# Designing an antibody Fv against a Pleomorphomonas spore coat protein U domain-containing protein

Target sequence, possibly a single domain: MRSLIAAAVLLQVITSAYAENLTYDLKSGQTVSELMYIRLENCVAYGQYRTKVLKQPAHGKLVIRSETFVNMVPPCDGRKFVGTRLSYTAAKGFRGTDRLSVSLGYPIDSSGMQYSYTTYDVTLNVH

Starting Fv, numbered sequentially along each chain: VH: EVQLQQSGAELVRPGASVKLSCTTSGFDIEGLEVHWVKQRPEQGLEWIGRLRVENRNKKYDPKFQGKATITVDTSSNTAYLHLSSLTSEDTAVYYCDGIDLLYGPEYWGPGTSVTVSS VL: DIVMTQSPSSLTVTTGEKVTMTCKSSQSRIDNIGGGPQLTWYQQKPGQSPKLLIYWTSYRHSGVPDRFTGSGSGTDFTLSISGVQAEDLAVYYCQNKTFTRVTFGAGTKLELK

In silico complex, binder last:
């Protein structure tokens, strides 16, 4: 009598996480933004960022949007990519320091199961 | 022709401060990411930090936290490196390196020599 | 932090020889606006500012002779000079540039016999 042993496929999700500090200076009511995207040496990206807001700003508004753009920097100039635009707008009349934190996860291969995560702890000096 | 111009040599005493300048010629500094690089006599290159001029995003090497401050005056197309509490370890040539974020590549200034002596 | 290790620290060669130097990074982390780590090679001749040679591992900057070739991936990178000329006397630096981290290697000095 042969027993069929169903092998449980254990998918190992290998992740790494890093923390980085960023500082921006802007005027009251101004918007600053960063367009984040992944380009590999062969001009391919394995997907889009996973985004999570870890700390909302107290004195402004954070907006996160997907954005398609044409790369303008060699060697991948002329290629279309999908990026993530993070935009902060300081509240009108606010002057001082605001803070936010976001986690960005990037797939590191075509499987979609392996991610590298970076936390950005952002300081915004509003003048 | 696109060029970066840097201020002249500085001879300063220990404990003093110095402010070095880096001015663009031929294009608007708003399009640059400005890096500052230190090179002590007969030694390698050390990254100090950078300023992304468009959004004022700054990053410093931890070794230069509290030592260096990078600022910009866009009306004069000039970036600055301020060095405080100078010691003999600060005797070096200081380069500005401007990176055009849209078109790479980059433009190096000629360097400013700073000599700290008693 | 990222450490960039260059080898060898110096080379002495005759004109016309092929030269190879290496650069190893301690990490291959990706946190760049515009892609992964930007591996760059600079040439610094005596008394001059550094000059861009190779960016994004293998792309020659405008005006750089074809004898200069960059290659590598992950953490291991190589600069080769086929047929070294007298004007190639310099220190060569690698640099790992990401959005939040920039690190130079210690350099490789190229000398002629």
């Amino acid at each position: 009598m042969r027993s069929l042993i169903a092998a449980a496929v254990l998918l190992q999700v290998i992740t790494s996480a890093y923390a980085e500090n960023l500082t921006y200076d802007l005027k009251s009511g101004q918007t600053v933004s960063e367009l984040m995207y992944i380009r590999l040496e062969n001009c391919v990206a394995y997907g889009q960022y996973r985004t999570k807001v870890l700390k909302q700003p107290a004195h402004g508004k954070l907006v996160i949007r997907s954005e398609t753009f044409v790369n303008m920097v060699p060697p991948c100039d002329g290629r279309k990519f999908v990026g993530t635009r993070l935009s902060y707008t300081a509240a009108k009349g606010f002057r001082g320091t605001d803070r936010l934190s976001v986690s960005l996860g990037y797939p590191i291969d075509s499987s979609g199961m392996q991610y590298s995560y970076t936390t950005y702890d952002v300081t915004l000096n509003v003048h | 022709e696109v060029q970066l111009q840097q201020s002249g040599a500085e001879l300063v005493r220990p404990g003093a401060s110095v402010k070095l300048s880096c001015t663009t010629s031929g294009f608007d500094i708003e399009g640059l990411e400005v890096h500052w690089v230190k090179q002590r006599p007969e030694q390698g290159l050390e990254w100090i930090g950078r300023l992304r001029v468009e959004n004022r995003n700054k990053k410093y090497d931890p070794k230069f936290q509290g030592k260096a401050t990078i600022t910009v005056d866009t009306s004069s197309n000039t970036a600055y490196l301020h060095l405080s509490s100078l010691t003999s370890e600060d005797t070096a040539v200081y380069y500005c390196d401007g990176i055009d974020l849209l078109y790479g590549p980059e433009y190096w200034g000629p360097g400013t020599s700073v000599t700290v002596s008693s | 932090d990222i450490v960039m290790t260059q080898s060898p620290s110096s080379l002495t060669v005759t004109t016309g020889e092929k030269v190879t130097m290496t650069c190893k990074s301690s990490q291959s982390r990706i946190d760049n606006i515009g892609g992964g780590p930007q591996l760059t090679w600079y040439q610094q001749k005596p008394g001059q500012s550094p000059k861009l040679l190779i960016y994004w591992t293998s792309y020659r900057h405008s005006g750089v002779p074809d004898r200069f070739t960059g290659s590598g991936s992950g953490t291991d990178f190589t600069l080769s000079i086929s047929g070294v000329q007298a004007e190639d006397l310099a220190v060569y630096y690698c640099q790992n540039k990401t959005f939040t981290r920039v690190t130079f290697g210690a350099g490789t000095k190229l000398e002629l016999k």

Every structure and binding effect described here is computed rather than measured.

## Mutant 1

With heavy-chain L101T and light-chain R29Y, predicted engagement of the target intensifies. Heavy-chain position 101 only grazes target V73 as either residue. Light-chain R29 rests against target Y18 and forms a salt bridge with target E20, whereas tyrosine finds no lasting partner. The contacts therefore do not explain the gain. Both replacements enter the baseline, the best design so far.

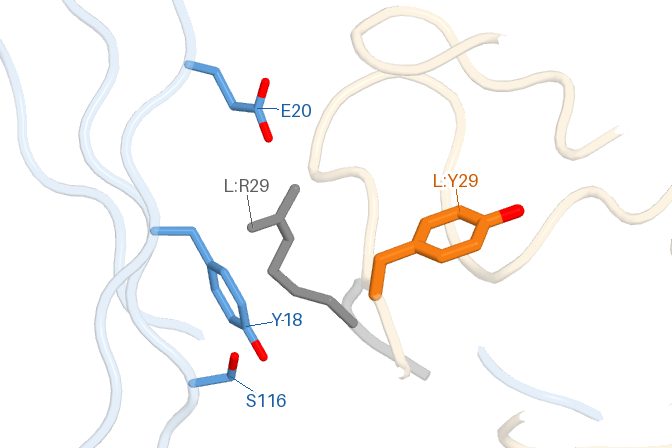
Light-chain R29Y near target Y18, E20 and S116, with the old side chain gray, the new one orange and target residues blue. Throughout, dashed lines are the polar contacts of just the one model drawn; some don't hold up in repeat predictions, and the text doesn't count them.

## Mutant 2

Together, light-chain D31N, N32K and R101T appear severely detrimental to predicted binding. In the baseline, D31 lies at the fringe, N32 pairs backbones with target Y37 and leans on target Y106, and R101 forms a salt bridge with target E20. The mutant cannot be placed reliably, so its contacts are unknown, although losing that charge pair plausibly contributes. The baseline stands.

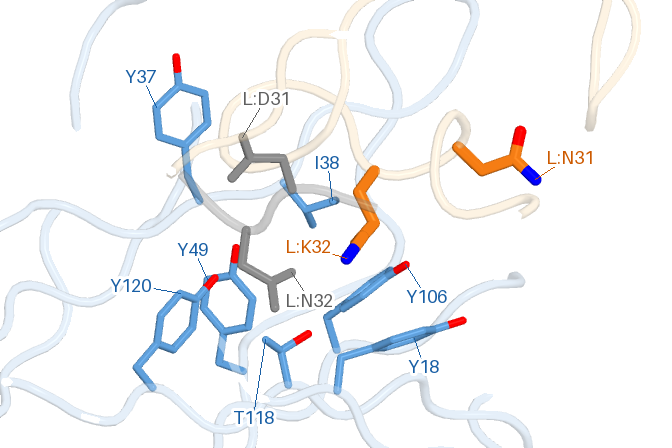
Light-chain N32K and D31N laid onto the earlier pose, near target Y37, I38 and Y106.

## Mutant 3

For light-chain N32K with G36Q, predicted affinity diminishes versus the baseline. K32 still meets target Y106, but its backbone hydrogen-bonds to target Y49 instead of Y37. Q36 merely brushes target L40, where glycine brushed I38 and R39. Either replacement may disturb the shape of this loop, CDR-L1, and neither is kept.

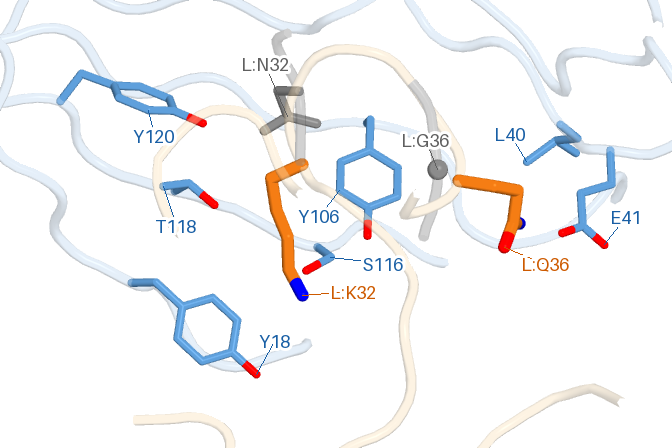
Light-chain N32K and G36Q near target L40, Y106 and Y120.

## Mutant 4

Modelled engagement by the light-chain S28T, I30A and G35S mutant wanes. Position 28 has no stable target partner either way. Alanine loses the nonpolar contact of I30 with target Y106, while serine loses the backbone hydrogen bond of G35 with target Y37. Either loss could account for the decline, and the baseline is unchanged.

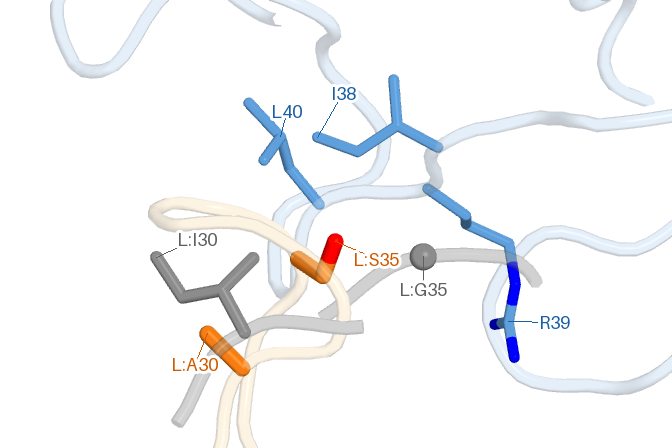
Light-chain G35S and I30A near target I38, R39 and L40, with the old binder laid onto the new pose.

## Mutant 5

Light-chain N32I with R101T appears detrimental to computed binding. Isoleucine preserves the contacts with target Y37 and Y106 and adds others with M36, Y49 and Y120. However, T101 gives up the salt bridge to target E20, and light-chain G35 loses its backbone bond to target Y37. The extra hydrophobic packing seems insufficient compensation, and the pair is dropped.

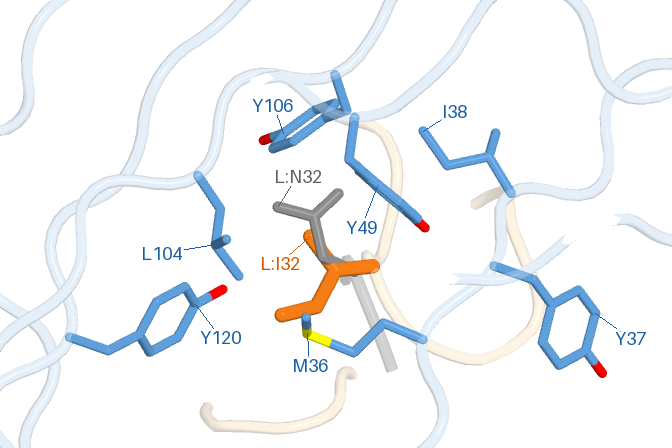
Light-chain N32I among target M36, Y37, Y49, Y106 and Y120.

## Mutant 6

For light-chain G34N with T100E, expected affinity falls below the baseline. Position 34 still skims target Y37, and position 100 still sits against target E20. Glutamate there brings two negative charges together, which may outweigh a new hydrogen bond from light-chain Y55 to the backbone of target P74. Losing a flexible glycine could also matter. Neither replacement is retained.

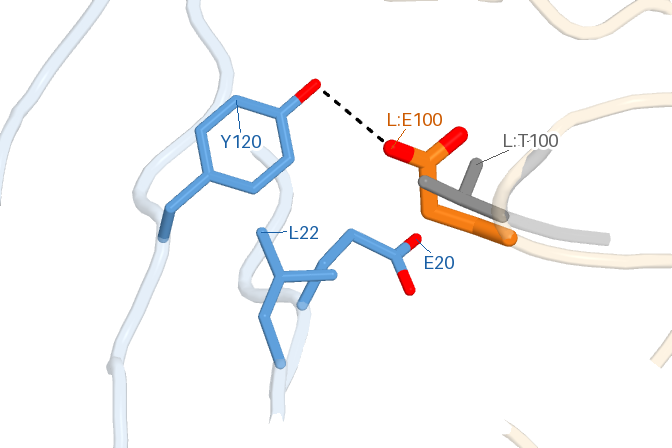
Light-chain T100E near target E20, L22 and Y120.

## Mutant 7

Predicted engagement by the heavy-chain R56G mutant intensifies greatly. Arginine lies against target D25, whereas glycine forms a backbone-to-backbone hydrogen bond with it. Heavy-chain K58 also gains packing against this aspartate. Glycine tolerates conformations that other residues resist, so it probably lets CDR-H2 fit more closely along the target strand. This single replacement joins the baseline.

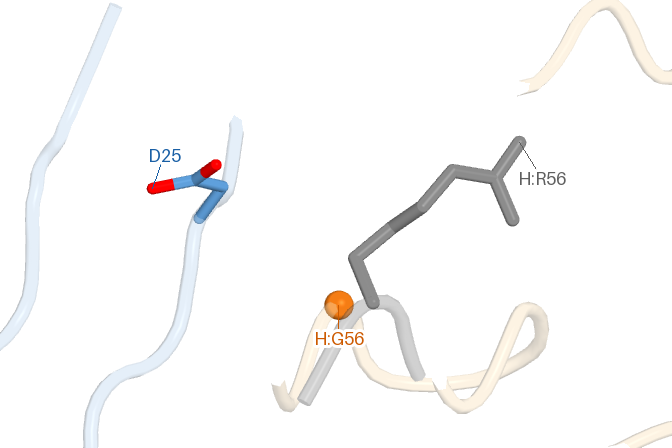
Heavy-chain R56G beside target D25.

## Mutant 8

Light-chain N32W with P37A appears harmful to predicted binding. Tryptophan keeps the contact with target Y120 but trades a backbone hydrogen bond to target Y49 for one to Y37. Alanine loses a marginal contact with target E41. Farther away, heavy-chain K58 and Y103 lose packing against target T23 and M72, respectively, suggesting that changes in CDR-L1 spread across the interface. The baseline stands.

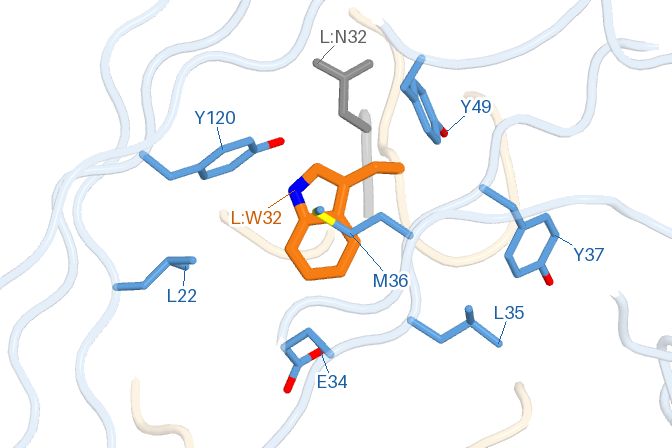
Light-chain N32W near target Y37, Y49 and Y120.

## Mutant 9

With heavy-chain G104P and light-chain Y55W, computed affinity stays near the baseline. The larger ring settles against target V73 and P74, which tyrosine scarcely reaches, while proline loses a faint contact with V73. Possibly offsetting the added packing, heavy-chain Y103 leaves target M72, and light-chain N32 and G34 lose hydrogen bonds to target Y49 and R39. Neither replacement is carried forward.

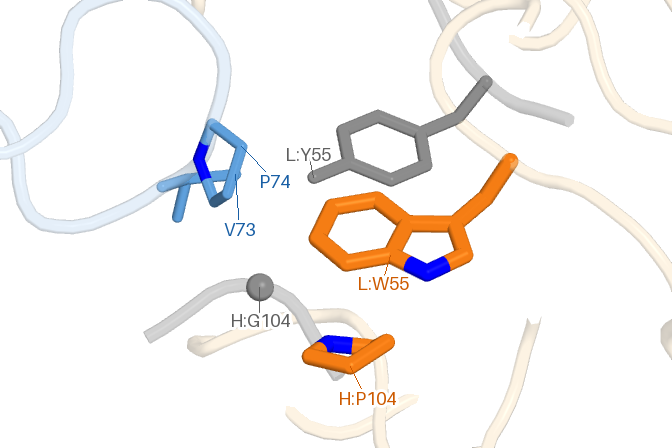
Light-chain Y55W and heavy-chain G104P near target V73 and P74.

## Mutant 10

With heavy-chain N57Y and L102Q plus light-chain I33Q, modelled engagement intensifies. Heavy-chain Y57 gives up a hydrogen bond to the backbone of target T23 but covers target L22 as well as Y24, a surface suited to an aromatic ring. Light-chain Q33 exchanges nonpolar contact with target M36 for a hydrogen bond to target E34. Heavy-chain position 102 remains peripheral.

Elsewhere, heavy-chain N55 gains packing against target V32, as do light-chain Y55 against target P75 and light-chain F99 against target Y120, while light-chain I30 and N32 lose some. No single replacement can be credited, and all three enter the baseline.

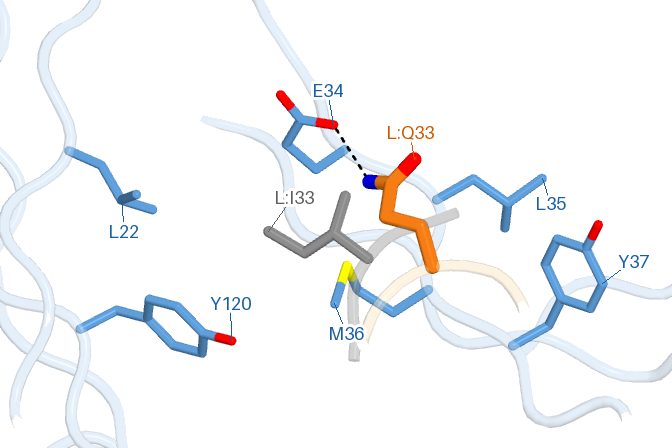
Light-chain I33Q near target E34, M36 and Y120.

## Mutant 11

Together, light-chain Q33L, Y55F and Y59F appear inconsequential for predicted binding. Leucine swaps the hydrogen bond to target E34 for packing against M36, Y49 and Y120, while light-chain F99 loses its contact with target Y120. Both new phenylalanines preserve the contacts with the target's prolines, suggesting that the rings matter more than the hydroxyls. The baseline is kept.

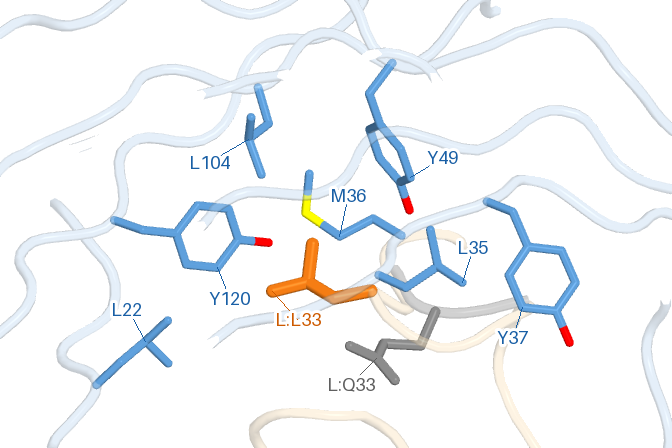
Light-chain Q33L near target M36, Y49 and Y120.

## Mutant 12

For heavy-chain Y57N with K58T, predicted affinity diminishes versus the baseline. Asparagine regains its bond to the backbone of target T23 but abandons target L22. Threonine preserves backbone pairing with target T23, yet loses lysine's packing and its salt bridge to target D25. Heavy-chain N55 also parts from target V32. Both replacements plausibly contribute, and both are discarded.

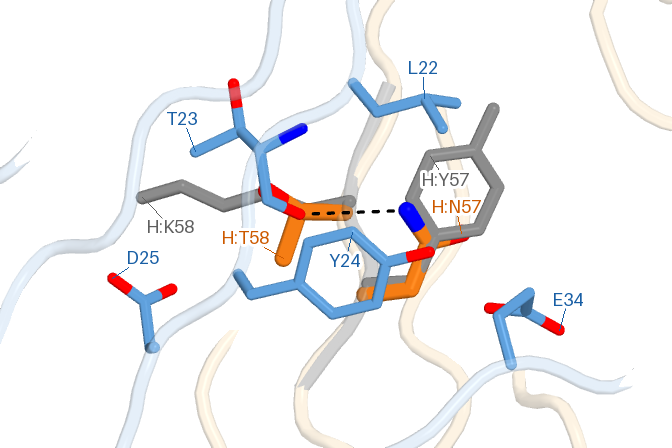
Heavy-chain Y57N and K58T along target L22, T23, Y24 and D25.

## Mutant 13

Computed engagement by the light-chain G35W mutant persists essentially unchanged. Glycine grazes target Y37 and R39, and tryptophan only R39, while light-chain G34 gains a backbone bond with target Y37. The large ring apparently finds little surface to cover, and it is not adopted.

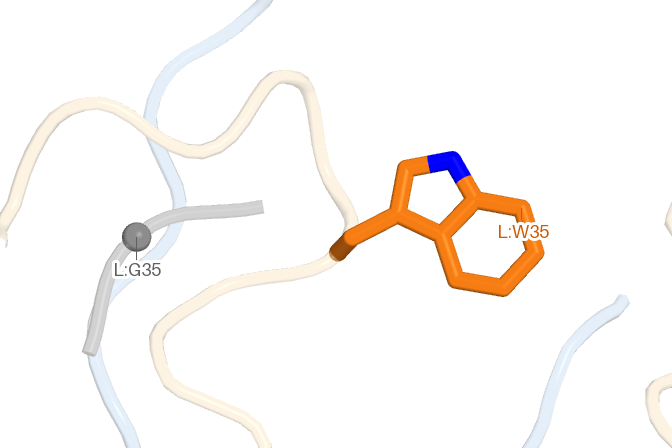
Light-chain G35W, with the old binder laid onto the new pose and no target residue close enough to draw.

## Mutant 14

Heavy-chain R52F with light-chain G36N and F99L appears severely detrimental to modelled binding. Phenylalanine cannot reproduce arginine's salt bridge to target E34. Light-chain F99 spans target L22, E34 and Y120, whereas leucine reaches only L22, and light-chain Y55 loses target P75. Light-chain N36 adds a backbone bond to target R39 and contact with L40, but the losses around target E34 probably dominate. The baseline stands.

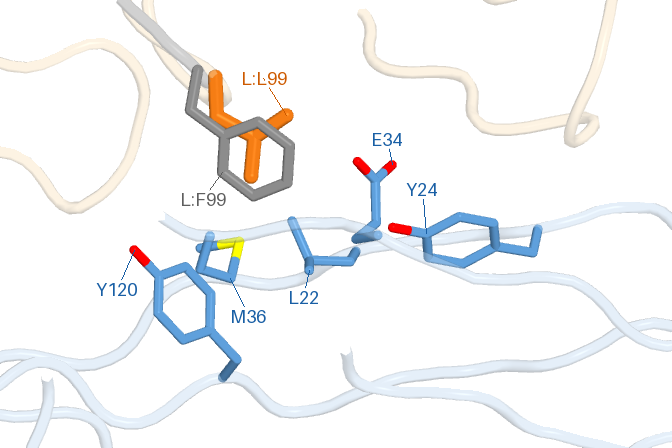
Light-chain F99L near target L22, E34 and Y120.

## Mutant 15

With light-chain G36H, the baseline's predicted affinity is roughly retained. Glycine hardly reaches target R39, and histidine makes no persistent contact. Light-chain Q33 loses its hydrogen bond to target E34, suggesting, as in mutant 11, that this bond is dispensable. The replacement is not kept.

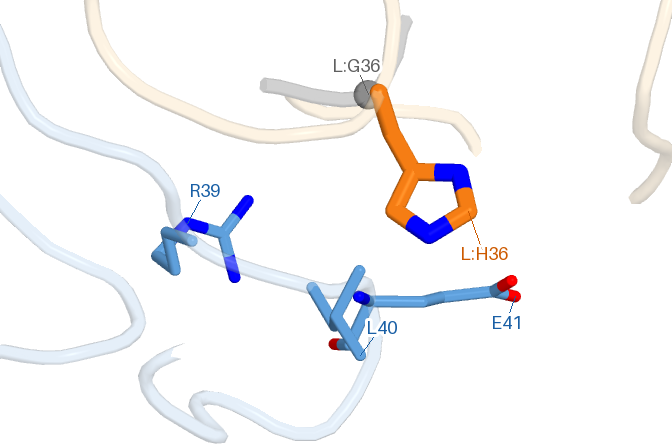
Light-chain G36H near target R39, L40 and E41.

## Mutant 16

Predicted engagement by the heavy-chain Q102Y mutant remains about the same. Tyrosine rests against target M72, which glutamine only brushes. The pose shifts, with light-chain W56 gaining target V73 and light-chain Y55 losing target P75. These changes may cancel out, and the baseline stays.

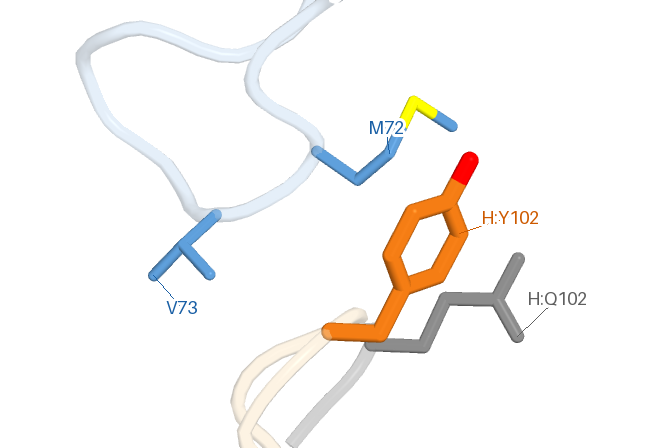
Heavy-chain Q102Y near target M72 and V73.

## The final design and what the target favors

The best design is mutant 10, carrying heavy-chain R56G, N57Y, L101T and L102Q with light-chain R29Y and I33Q. Its predicted binding is far better than that of the starting Fv, and its interface is modelled with confidence.

Final sequence: VH: EVQLQQSGAELVRPGASVKLSCTTSGFDIEGLEVHWVKQRPEQGLEWIGRLRVENGYKKYDPKFQGKATITVDTSSNTAYLHLSSLTSEDTAVYYCDGIDTQYGPEYWGPGTSVTVSS VL: DIVMTQSPSSLTVTTGEKVTMTCKSSQSYIDNQGGGPQLTWYQQKPGQSPKLLIYWTSYRHSGVPDRFTGSGSGTDFTLSISGVQAEDLAVYYCQNKTFTRVTFGAGTKLELK

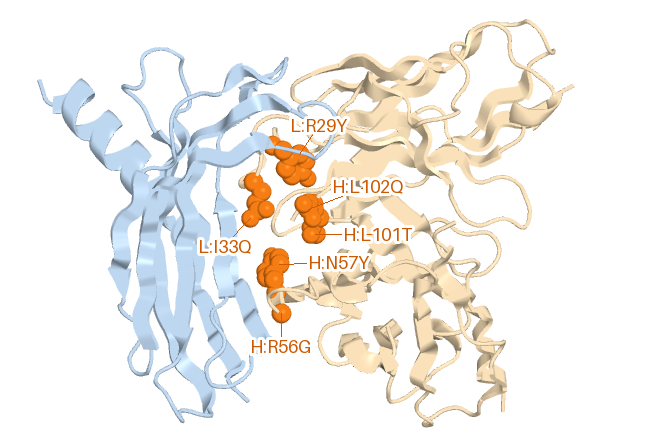
The final complex, with the target pale blue, the binder pale orange and side chains that differ from the start as orange spheres.

The predictions favor a CDR-H2 that hydrogen-bonds along the target strand from N21 to D25. Glycine at heavy-chain 56 has the clearest support. Combined replacements also point to an aromatic ring at heavy-chain 57, over target L22 and Y24, and to positive charges at heavy-chain 52, heavy-chain 58 and light-chain 101, facing target E34, D25 and E20, respectively.

In the light chain, they favor phenylalanine at 99, isoleucine at 30 and asparagine at 32, although each is varied only alongside other positions. Tyrosine or phenylalanine serves at light-chain 55 and 59 against the target's prolines, and light-chain 33 accepts glutamine or leucine.

The predictions argue against removing those three salt bridges, placing an acid beside target E20, or enlarging light-chain 32. Extra bulk alone at light-chain 35 or 36, or at heavy-chain 102, brings no expected gain.